# Shaping a nanobody against a nucleoid-associated protein

The target was a nucleoid-associated protein from a Candidatus Saccharibacteria bacterium. The site took in its N-terminal helix, a loop between two strands, and a later helix with the tail that follows it.

Target sequence: MSMMDKARLAQKALKLQKELKRMQIEAEAGDGDVVVTAGLVISQTSMNVEIKKIDIKPEAAEDLDRLSDLISAAVNQANKELMTEATSKMQEIAGSMNLPGM

Starting nanobody: EVQLVESGGGQVETGGSLRLSCQASGSSFILFVMAWFRQRPGKEREFVATIGMFGSPITYGSSVKGRFTISRDNAKSTVYLQMNSLKPEDTAVYYCYAKVERAESWGQGTQVTVSS

In silico complex, binder last:
């Protein structure tokens, strides 16, 4: 097994990791009163959602119970959309297997 | 640089079981498609099983389906091959394999010997 193959695999994994780290999803609640931006944090062993930003219109802060619900909804929606898109991207890669002797 | 190290090989009687492990190091394991291949005496290397990044899809070679189970533990950067109901024709060097797109790497292999 050549050292070049191991280096190429590492380079491709790094490139894919960078592509996934660039993924962002915006989700909103309350007709834009709350907008949540989410992205990915990727390590060797895990992939997790990171909330990058929460934008809140000043008017939405006047009813804190409503605001709390909107933040929760927007965060949950962002997590769902981001994980769906990331899973789809990774399944594209897995579905294109060219294995030796298959 | 990605390194793949197999373990768990050895000698076992017909009907027995073995569990192979392959630990990956160096790069982001969660992004790899992992597989097992084997080379039986006097034959070409052949496909045994594969498992995708999140534990699916899983595919088996026809000669091992129903007897072998591939799995992965992303937290430990490890892929496993549980081999049950072993037969003498399963005697081979078993190789771990990792892939991202067209880039691939192989382990050095572990010997499995199934005696009558």
């Amino acid at each position: 097994m050549s050292m070049m193959d191991k280096a190429r695999l590492a380079q491709k994994a790094l490139k894919l990791q960078k592509e996934l780290k660039r993924m962002q999803i915006e989700a909103e609640a309350g007709d834009g009163d709350v907008v949540v931006t989410a992205g990915l944090v990727i390590s060797q062993t895990s992939m997790n959602v990171e909330i990058k930003k929460i934008d809140i219109k000043p008017e939405a802060a006047e009813d804190l119970d409503r605001l709390s619900d909107l933040i929760s909804a927007a965060v949950n929606q962002a997590n769902k959309e981001l994980m769906t898109e990331a899973t789809s991207k990774m399944q594209e890669i897995a579905g294109s297997m060219n294995l030796p002797g298959m | 640089e990605v390194q793949l190290v197999e373990s768990g090989g050895g000698q076992v009687e017909t009907g027995g079981s073995l569990r192979l492990s392959c630990q990956a190091s160096g790069s982001s394991f969660i992004l790899f498609v992992m597989a097992w291949f084997r080379q039986r005496p006097g034959k070409e290397r052949e496909f045994v099983a594969t498992i995708g990044m999140f534990g699916s899809p899983i595919t088996y070679g026809s000669s091992v389906k129903g007897r072998f189970t591939i799995s992965r533990d992303n937290a430990k950067s490890t892929v496993y091959l549980q081999m049950n109901s072993l037969k003498p024709e399963d005697t081979a060097v078993y190789y771990c394999y990792a892939k991202v797109e067209r880039a691939e790497s192989w382990g050095q292999g572990t010997q499995v010997t199934v005696s009558s």

All structures were computed, and every verdict on binding is a prediction from a modelled interface rather than a measurement. Numbering runs sequentially along each chain, not by an antibody scheme, and residues belong to the binder unless marked as the target's.

## The CDR loops across the site

The first variant was I30K+L31S+K99I. Ile30 had a backbone hydrogen bond to target Gln44 and lay against target Thr45 and Ser46. Leu31 met target Leu16, Gln17 and Met90, and Lys99 met target Met97 and Asn98. The variant scored below the starting design, which remained the parent sequence. No reliable pose emerged, so the loss of two hydrophobic CDR1 side chains is only a plausible cause.

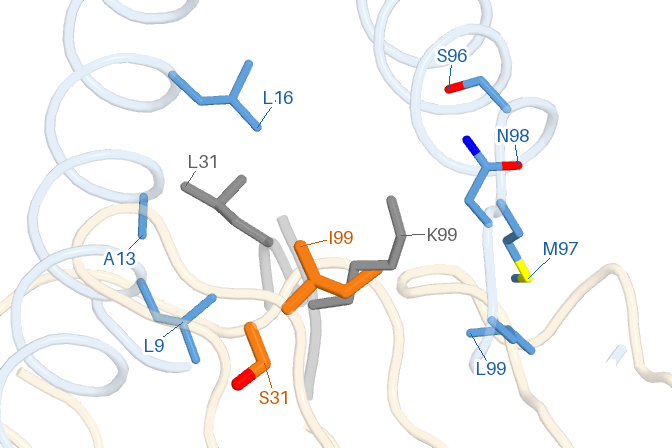
K99I and L31S laid onto the earlier pose near target Leu16, Met97 and Asn98, with old side chains gray, new ones orange and target residues blue. In every panel, a dashed line is a polar contact in that particular model; some don't hold up in repeat predictions, and the text doesn't count them.

E104N changed a CDR3 glutamate that only grazed target Asp5, Leu9 and Pro100. Predicted affinity stayed about level, and the mutation was not kept. Asn104 still brushed target Asp5 and Leu9, suggesting that this peripheral charge mattered little.

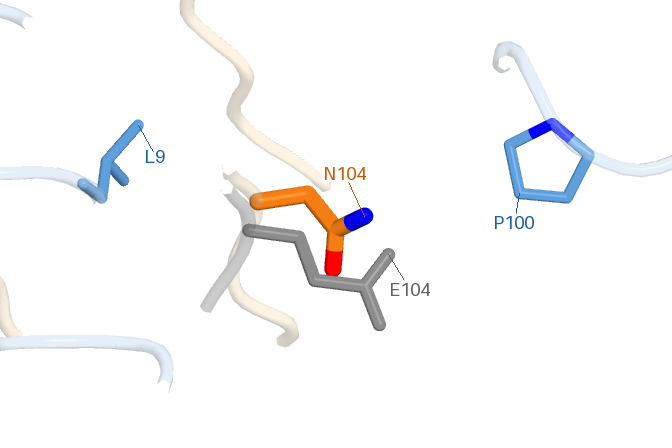
E104N beside target Leu9 and Pro100.

In G26K+F54D, the glycine's backbone had hydrogen-bonded to target Gln44, and the CDR2 phenylalanine had rested on target Met47 and Met90. The calculation had no clear preference, so the parent sequence stood. Neither new residue held a steady contact, and the contacts do not explain why this cost so little.

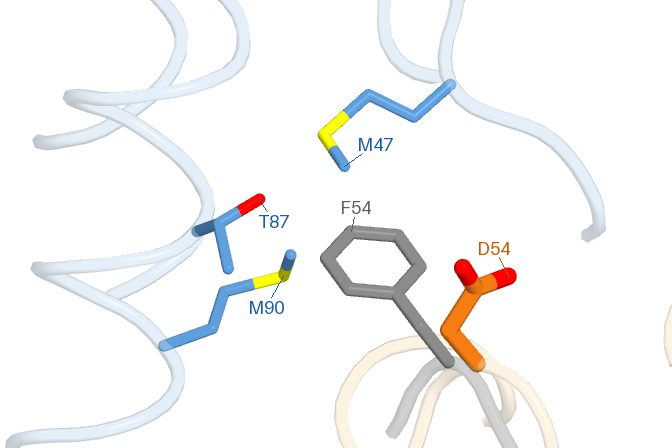
F54D with target Met47, Thr87 and Met90.

## CDR1 and its neighbors along the N-terminal helix

S28V replaced a CDR1 serine that hydrogen-bonded to target Gln17. The modelled interaction got stronger, and this became the parent sequence. Val28 packed against target Ala13 and Gln17, while Ile30 reached target Met47 and Leu31 reached target Leu20. A small branched hydrocarbon probably suited this helix face better than a hydroxyl, whose hydrogen bond must compete with water.

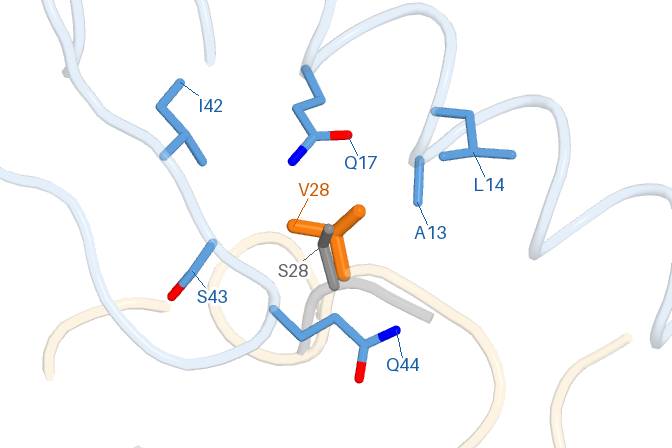
S28V among target Ala13, Leu14, Gln17 and Gln44.

Next came I30L+L31K+F54L. Ile30 had lain along target residues Gln44 to Met47, Leu31 against target Leu16, Gln17 and Leu20, and Phe54 against target Met47 and Met90. Predicted affinity decreased sharply. The complex could not be placed with confidence, but a lysine facing two leucines is a reasonable suspect, because burying a charge is costly.

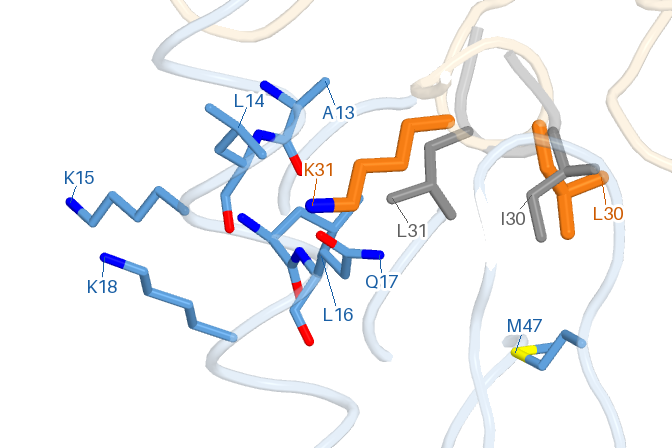
I30L and L31K laid onto the earlier pose, near target Leu16, Gln17 and Met47.

V28S+G52D+P57V removed the valine from target Ala13 and Gln17 and altered two CDR2 residues that had no stable partner. It was disfavored by the calculation. Ser28 recovered its hydrogen bond, Asp52 skimmed target Gln91, Val57 stayed clear, and Leu31 lost target Leu20. Undoing S28V may be explanation enough, though the CDR2 mutations were not tested separately.

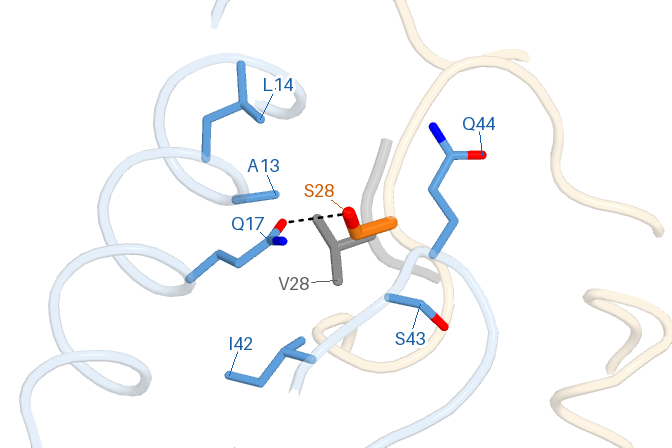
V28S near target Ala13, Gln17 and Gln44.

V100T+S105M involved the CDR3 side of the same helix, where Val100 sat on target Leu9, Lys12 and Ala13 and Ser105 lightly touched target Lys6 and Leu9. The pair scored far below the parent sequence and gave no trustworthy pose. Threonine has nearly valine's shape, so its hydroxyl may have been unwelcome on this largely nonpolar patch, although Met105 could share the blame.

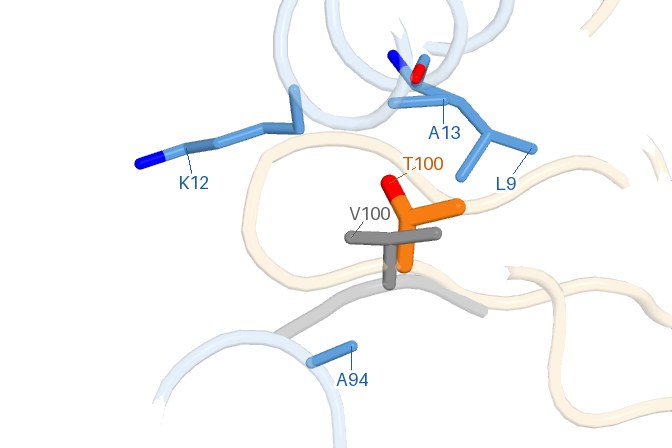
V100T laid onto the earlier pose, with target Leu9, Lys12 and Ala13.

V28G deleted the side chain lying on target Ala13 and Gln17. The modelled interaction got weaker. Gly28 hardly reached target Ala13, and backbone hydrogen bonds from Val2 to target Lys6 and from Phe29 to target Gln44 disappeared. Valine had now outscored both serine and glycine, perhaps by filling space and steadying the loop.

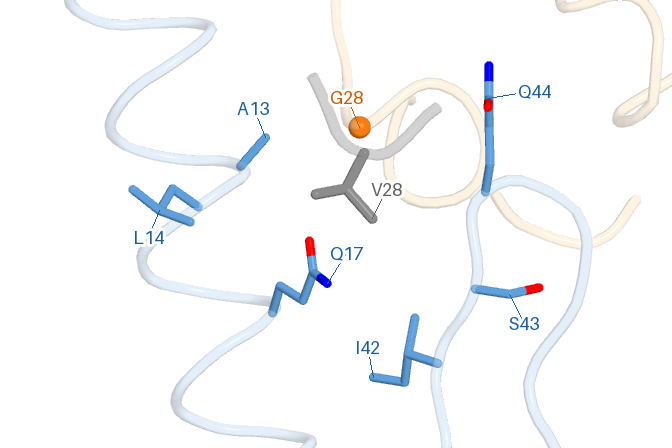
V28G beside target Ala13, Leu14 and Gln17.

## CDR3, CDR1 and the edges of the site

A98K+E104Y changed two CDR3 residues with only glancing contacts, Ala98 with target Leu9 and Glu104 with target Asp5, Leu9 and Pro100. A large decrease in predicted affinity followed. Neither replacement engaged the target steadily, and Val2 lost its hold on target Lys6, Leu9 and Ala10. The added bulk may have disturbed how the nanobody sat on the helix.

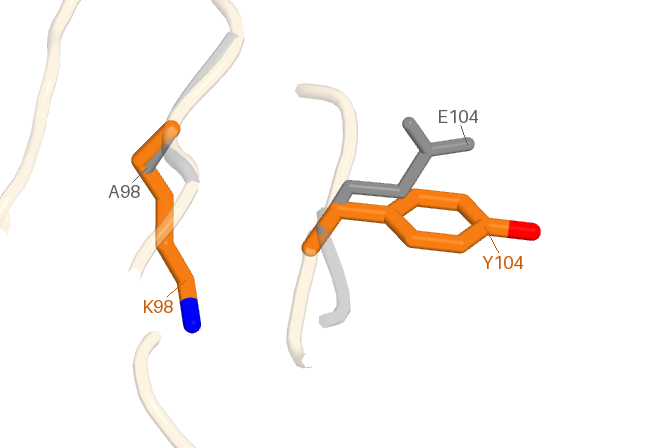
E104Y and A98K, with the old binder laid onto the new pose and no target residue close enough to draw.

Before V28S+M53F+A103V, Val28 touched target Ala13 and Gln17, Met53 touched target Met90, and Ala103 touched target Arg8, Leu9 and Lys12. The calculation strongly disfavored the combination. Phe53 added target Ala94 and Val103 kept alanine's partners, but Ser28 made only faint contacts, and both Val2 and Ser27 left target Ala10. The larger side chains may have compounded the loss of Val28.

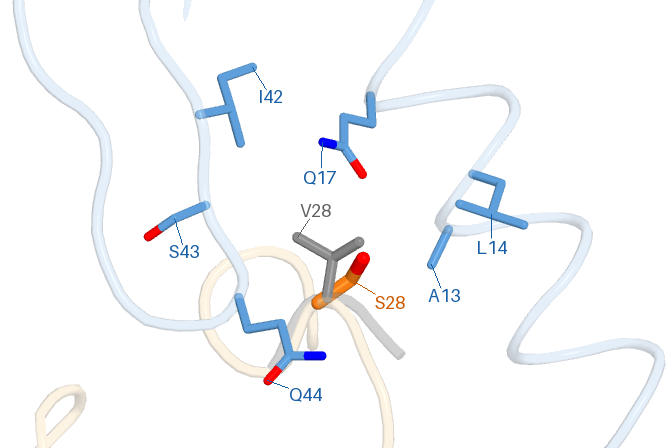
V28S with target Ala13, Gln17 and Gln44.

K99E reversed the charge of a residue then just skirting target Leu9, Ser96, Asn98 and Leu99. It scored about even with the parent sequence and was not carried forward. Glu99 lay against target Met97, while Phe32 lost target Ala13. The sign of the charge here seemed unimportant.

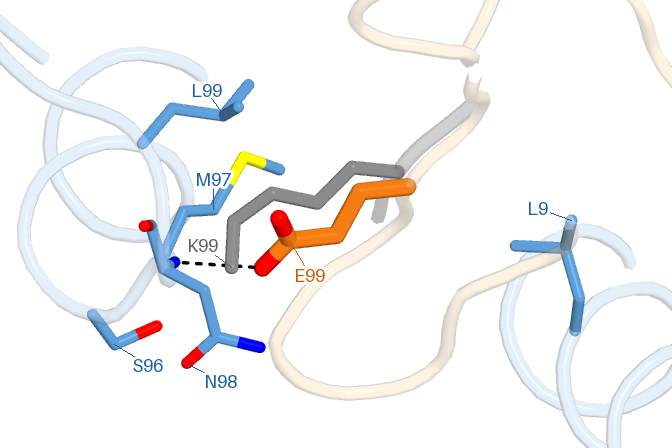
K99E near target Ser96, Met97, Asn98 and Leu99.

Y97V removed an aromatic ring from Leu99 and Pro100 in the target's tail. The modelled interaction was essentially unchanged, and the parent sequence was retained. Val97 made no lasting contact, and some CDR1 packing went too, so the contacts leave this tolerance unexplained.

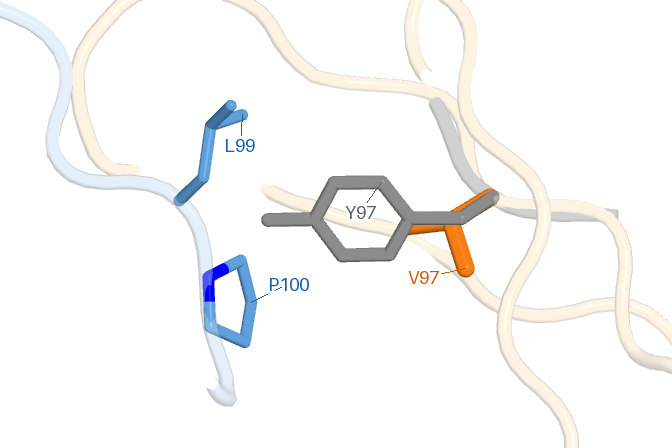
Y97V beside target Leu99 and Pro100.

F29L altered a CDR1 residue whose contact was a main-chain hydrogen bond with target Gln44. Predicted affinity decreased. The pose shifted, that bond vanished, Glu1 and Val2 lost helix contacts, and Leu31 moved onto target Leu9, Lys12 and Ala13. Leucine has the same backbone atoms, so the ring probably helped hold the loop in shape.

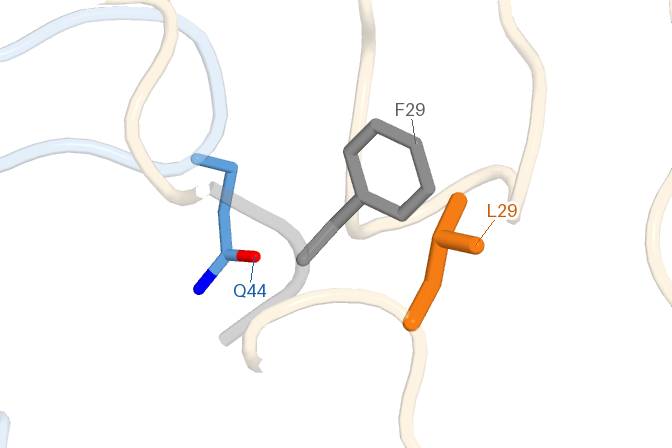
F29L next to target Gln44.

S27Q+V100L+S105L enlarged three residues facing the helix. Ser27 had met target Ala10, Val100 had covered target Leu9, Lys12 and Ala13, and Ser105 had grazed target Lys6 and Leu9. The variant scored on a par with the parent sequence and was set aside. Gln27 added target Leu14, Leu100 traded target Leu9 for Leu16, and Leu105 settled on target Asp5, Lys6 and Leu9. Leu31 lost target Leu20, which may have offset the gains.

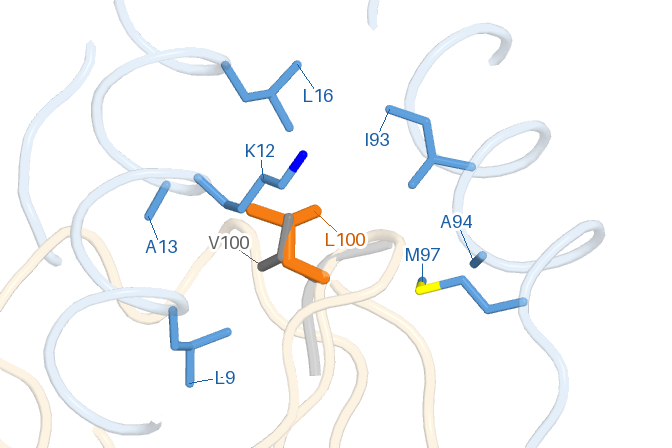
V100L among target Leu9, Lys12, Ala13 and Leu16.

## CDR3 between the helix and the C-terminal tail

K99G+E104S replaced two loosely engaged charged residues, Lys99 near target Leu9, Ser96, Asn98 and Leu99, and Glu104 near target Asp5, Leu9 and Pro100. The calculation favored it, making it the new parent sequence. Gly99 and Ser104 hardly touched the target themselves, but contacts with the tail were rearranged: Val33 gained target Met102, Phe47 gained target Pro100, and Phe37 moved from target Pro100 to Leu99. Val28 lost target Ala13. Since K99E and E104N had each been neutral, extra room for the tail seems a likelier cause than charge, though neither new mutation was isolated.

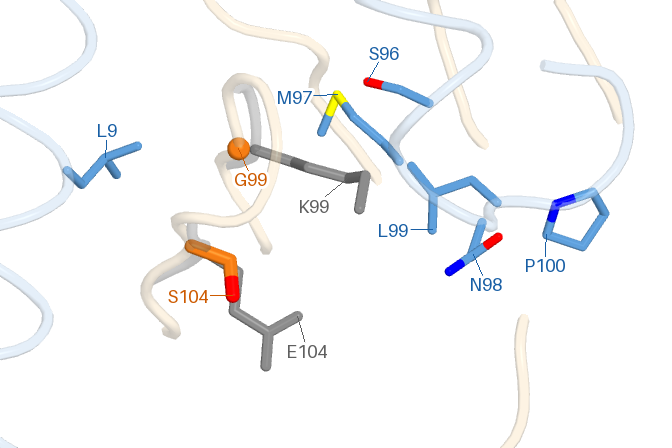
K99G and E104S with target Leu9, Met97, Leu99 and Pro100.

T50V+Y97H+E101D followed. Thr50 in CDR2 had contacted target Met102, Tyr97 had leaned on target Leu99, and Glu101 had formed a salt bridge with target Lys12. Predicted affinity increased, and all three mutations were carried forward. Val50 packed on target Leu99 and Met102, while His97 only brushed the tail. Asp101 kept the salt bridge and also lay against target Lys12 and Ile93, and Arg102 gained target Ser96. A more hydrophobic seat for the tail and a shorter acid drawing CDR3 closer could both have helped.

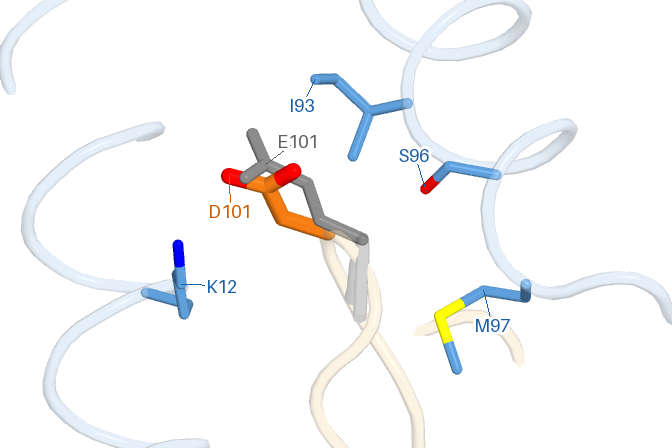
E101D near target Lys12, Ile93, Ser96 and Met97.

A98I enlarged an alanine that just reached target Leu9. The variant scored below the parent sequence. Ile98 did pack on that leucine, but Ser27 came away from target Ala10. Together with the variant containing A98K, this suggests that a large residue here interferes with neighboring contacts on the helix.

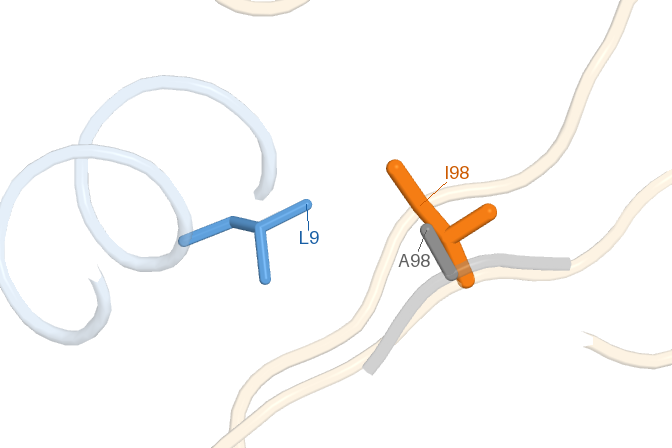
A98I beside target Leu9.

## The interface as a whole

The best design carried S28V+T50V+Y97H+K99G+E101D+E104S. It scored far above the starting nanobody, with moderate confidence in its predicted interface.

Final sequence: EVQLVESGGGQVETGGSLRLSCQASGSVFILFVMAWFRQRPGKEREFVAVIGMFGSPITYGSSVKGRFTISRDNAKSTVYLQMNSLKPEDTAVYYCHAGVDRASSWGQGTQVTVSS

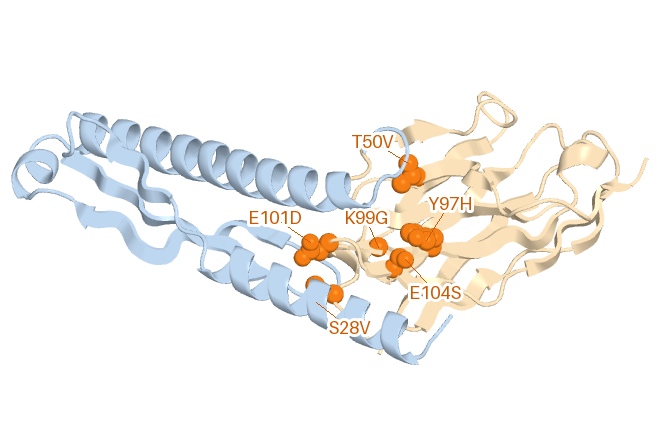
The final complex, with the target pale blue, the binder pale orange and side chains that differ from the start as orange spheres.

On the target's N-terminal helix, the predictions favored hydrophobic cover from binder Val2, Val28, Leu31, Phe32, Val100 and Ala103, with an acid at binder position 101 paired to target Lys12. At the target's loop, they favored Phe29 and Ile30 presenting their backbones to target Gln44. Nearby, Met53 and Phe54 covered target Met90, although one variant lost Phe54 with little predicted cost.

The target's tail was best accommodated by a nonpolar surface of binder Val33, Phe37, Phe47 and Val50, alongside small residues at binder positions 99 and 104.

The calculations argued against serine or glycine at binder position 28, leucine at 29 and bulk at 98. They also disfavored variants with polar residues at 31 or 100, though these were only tried in combination. Added packing did not ensure higher predicted affinity, so each new contact is best judged against what the rest of the interface gives up.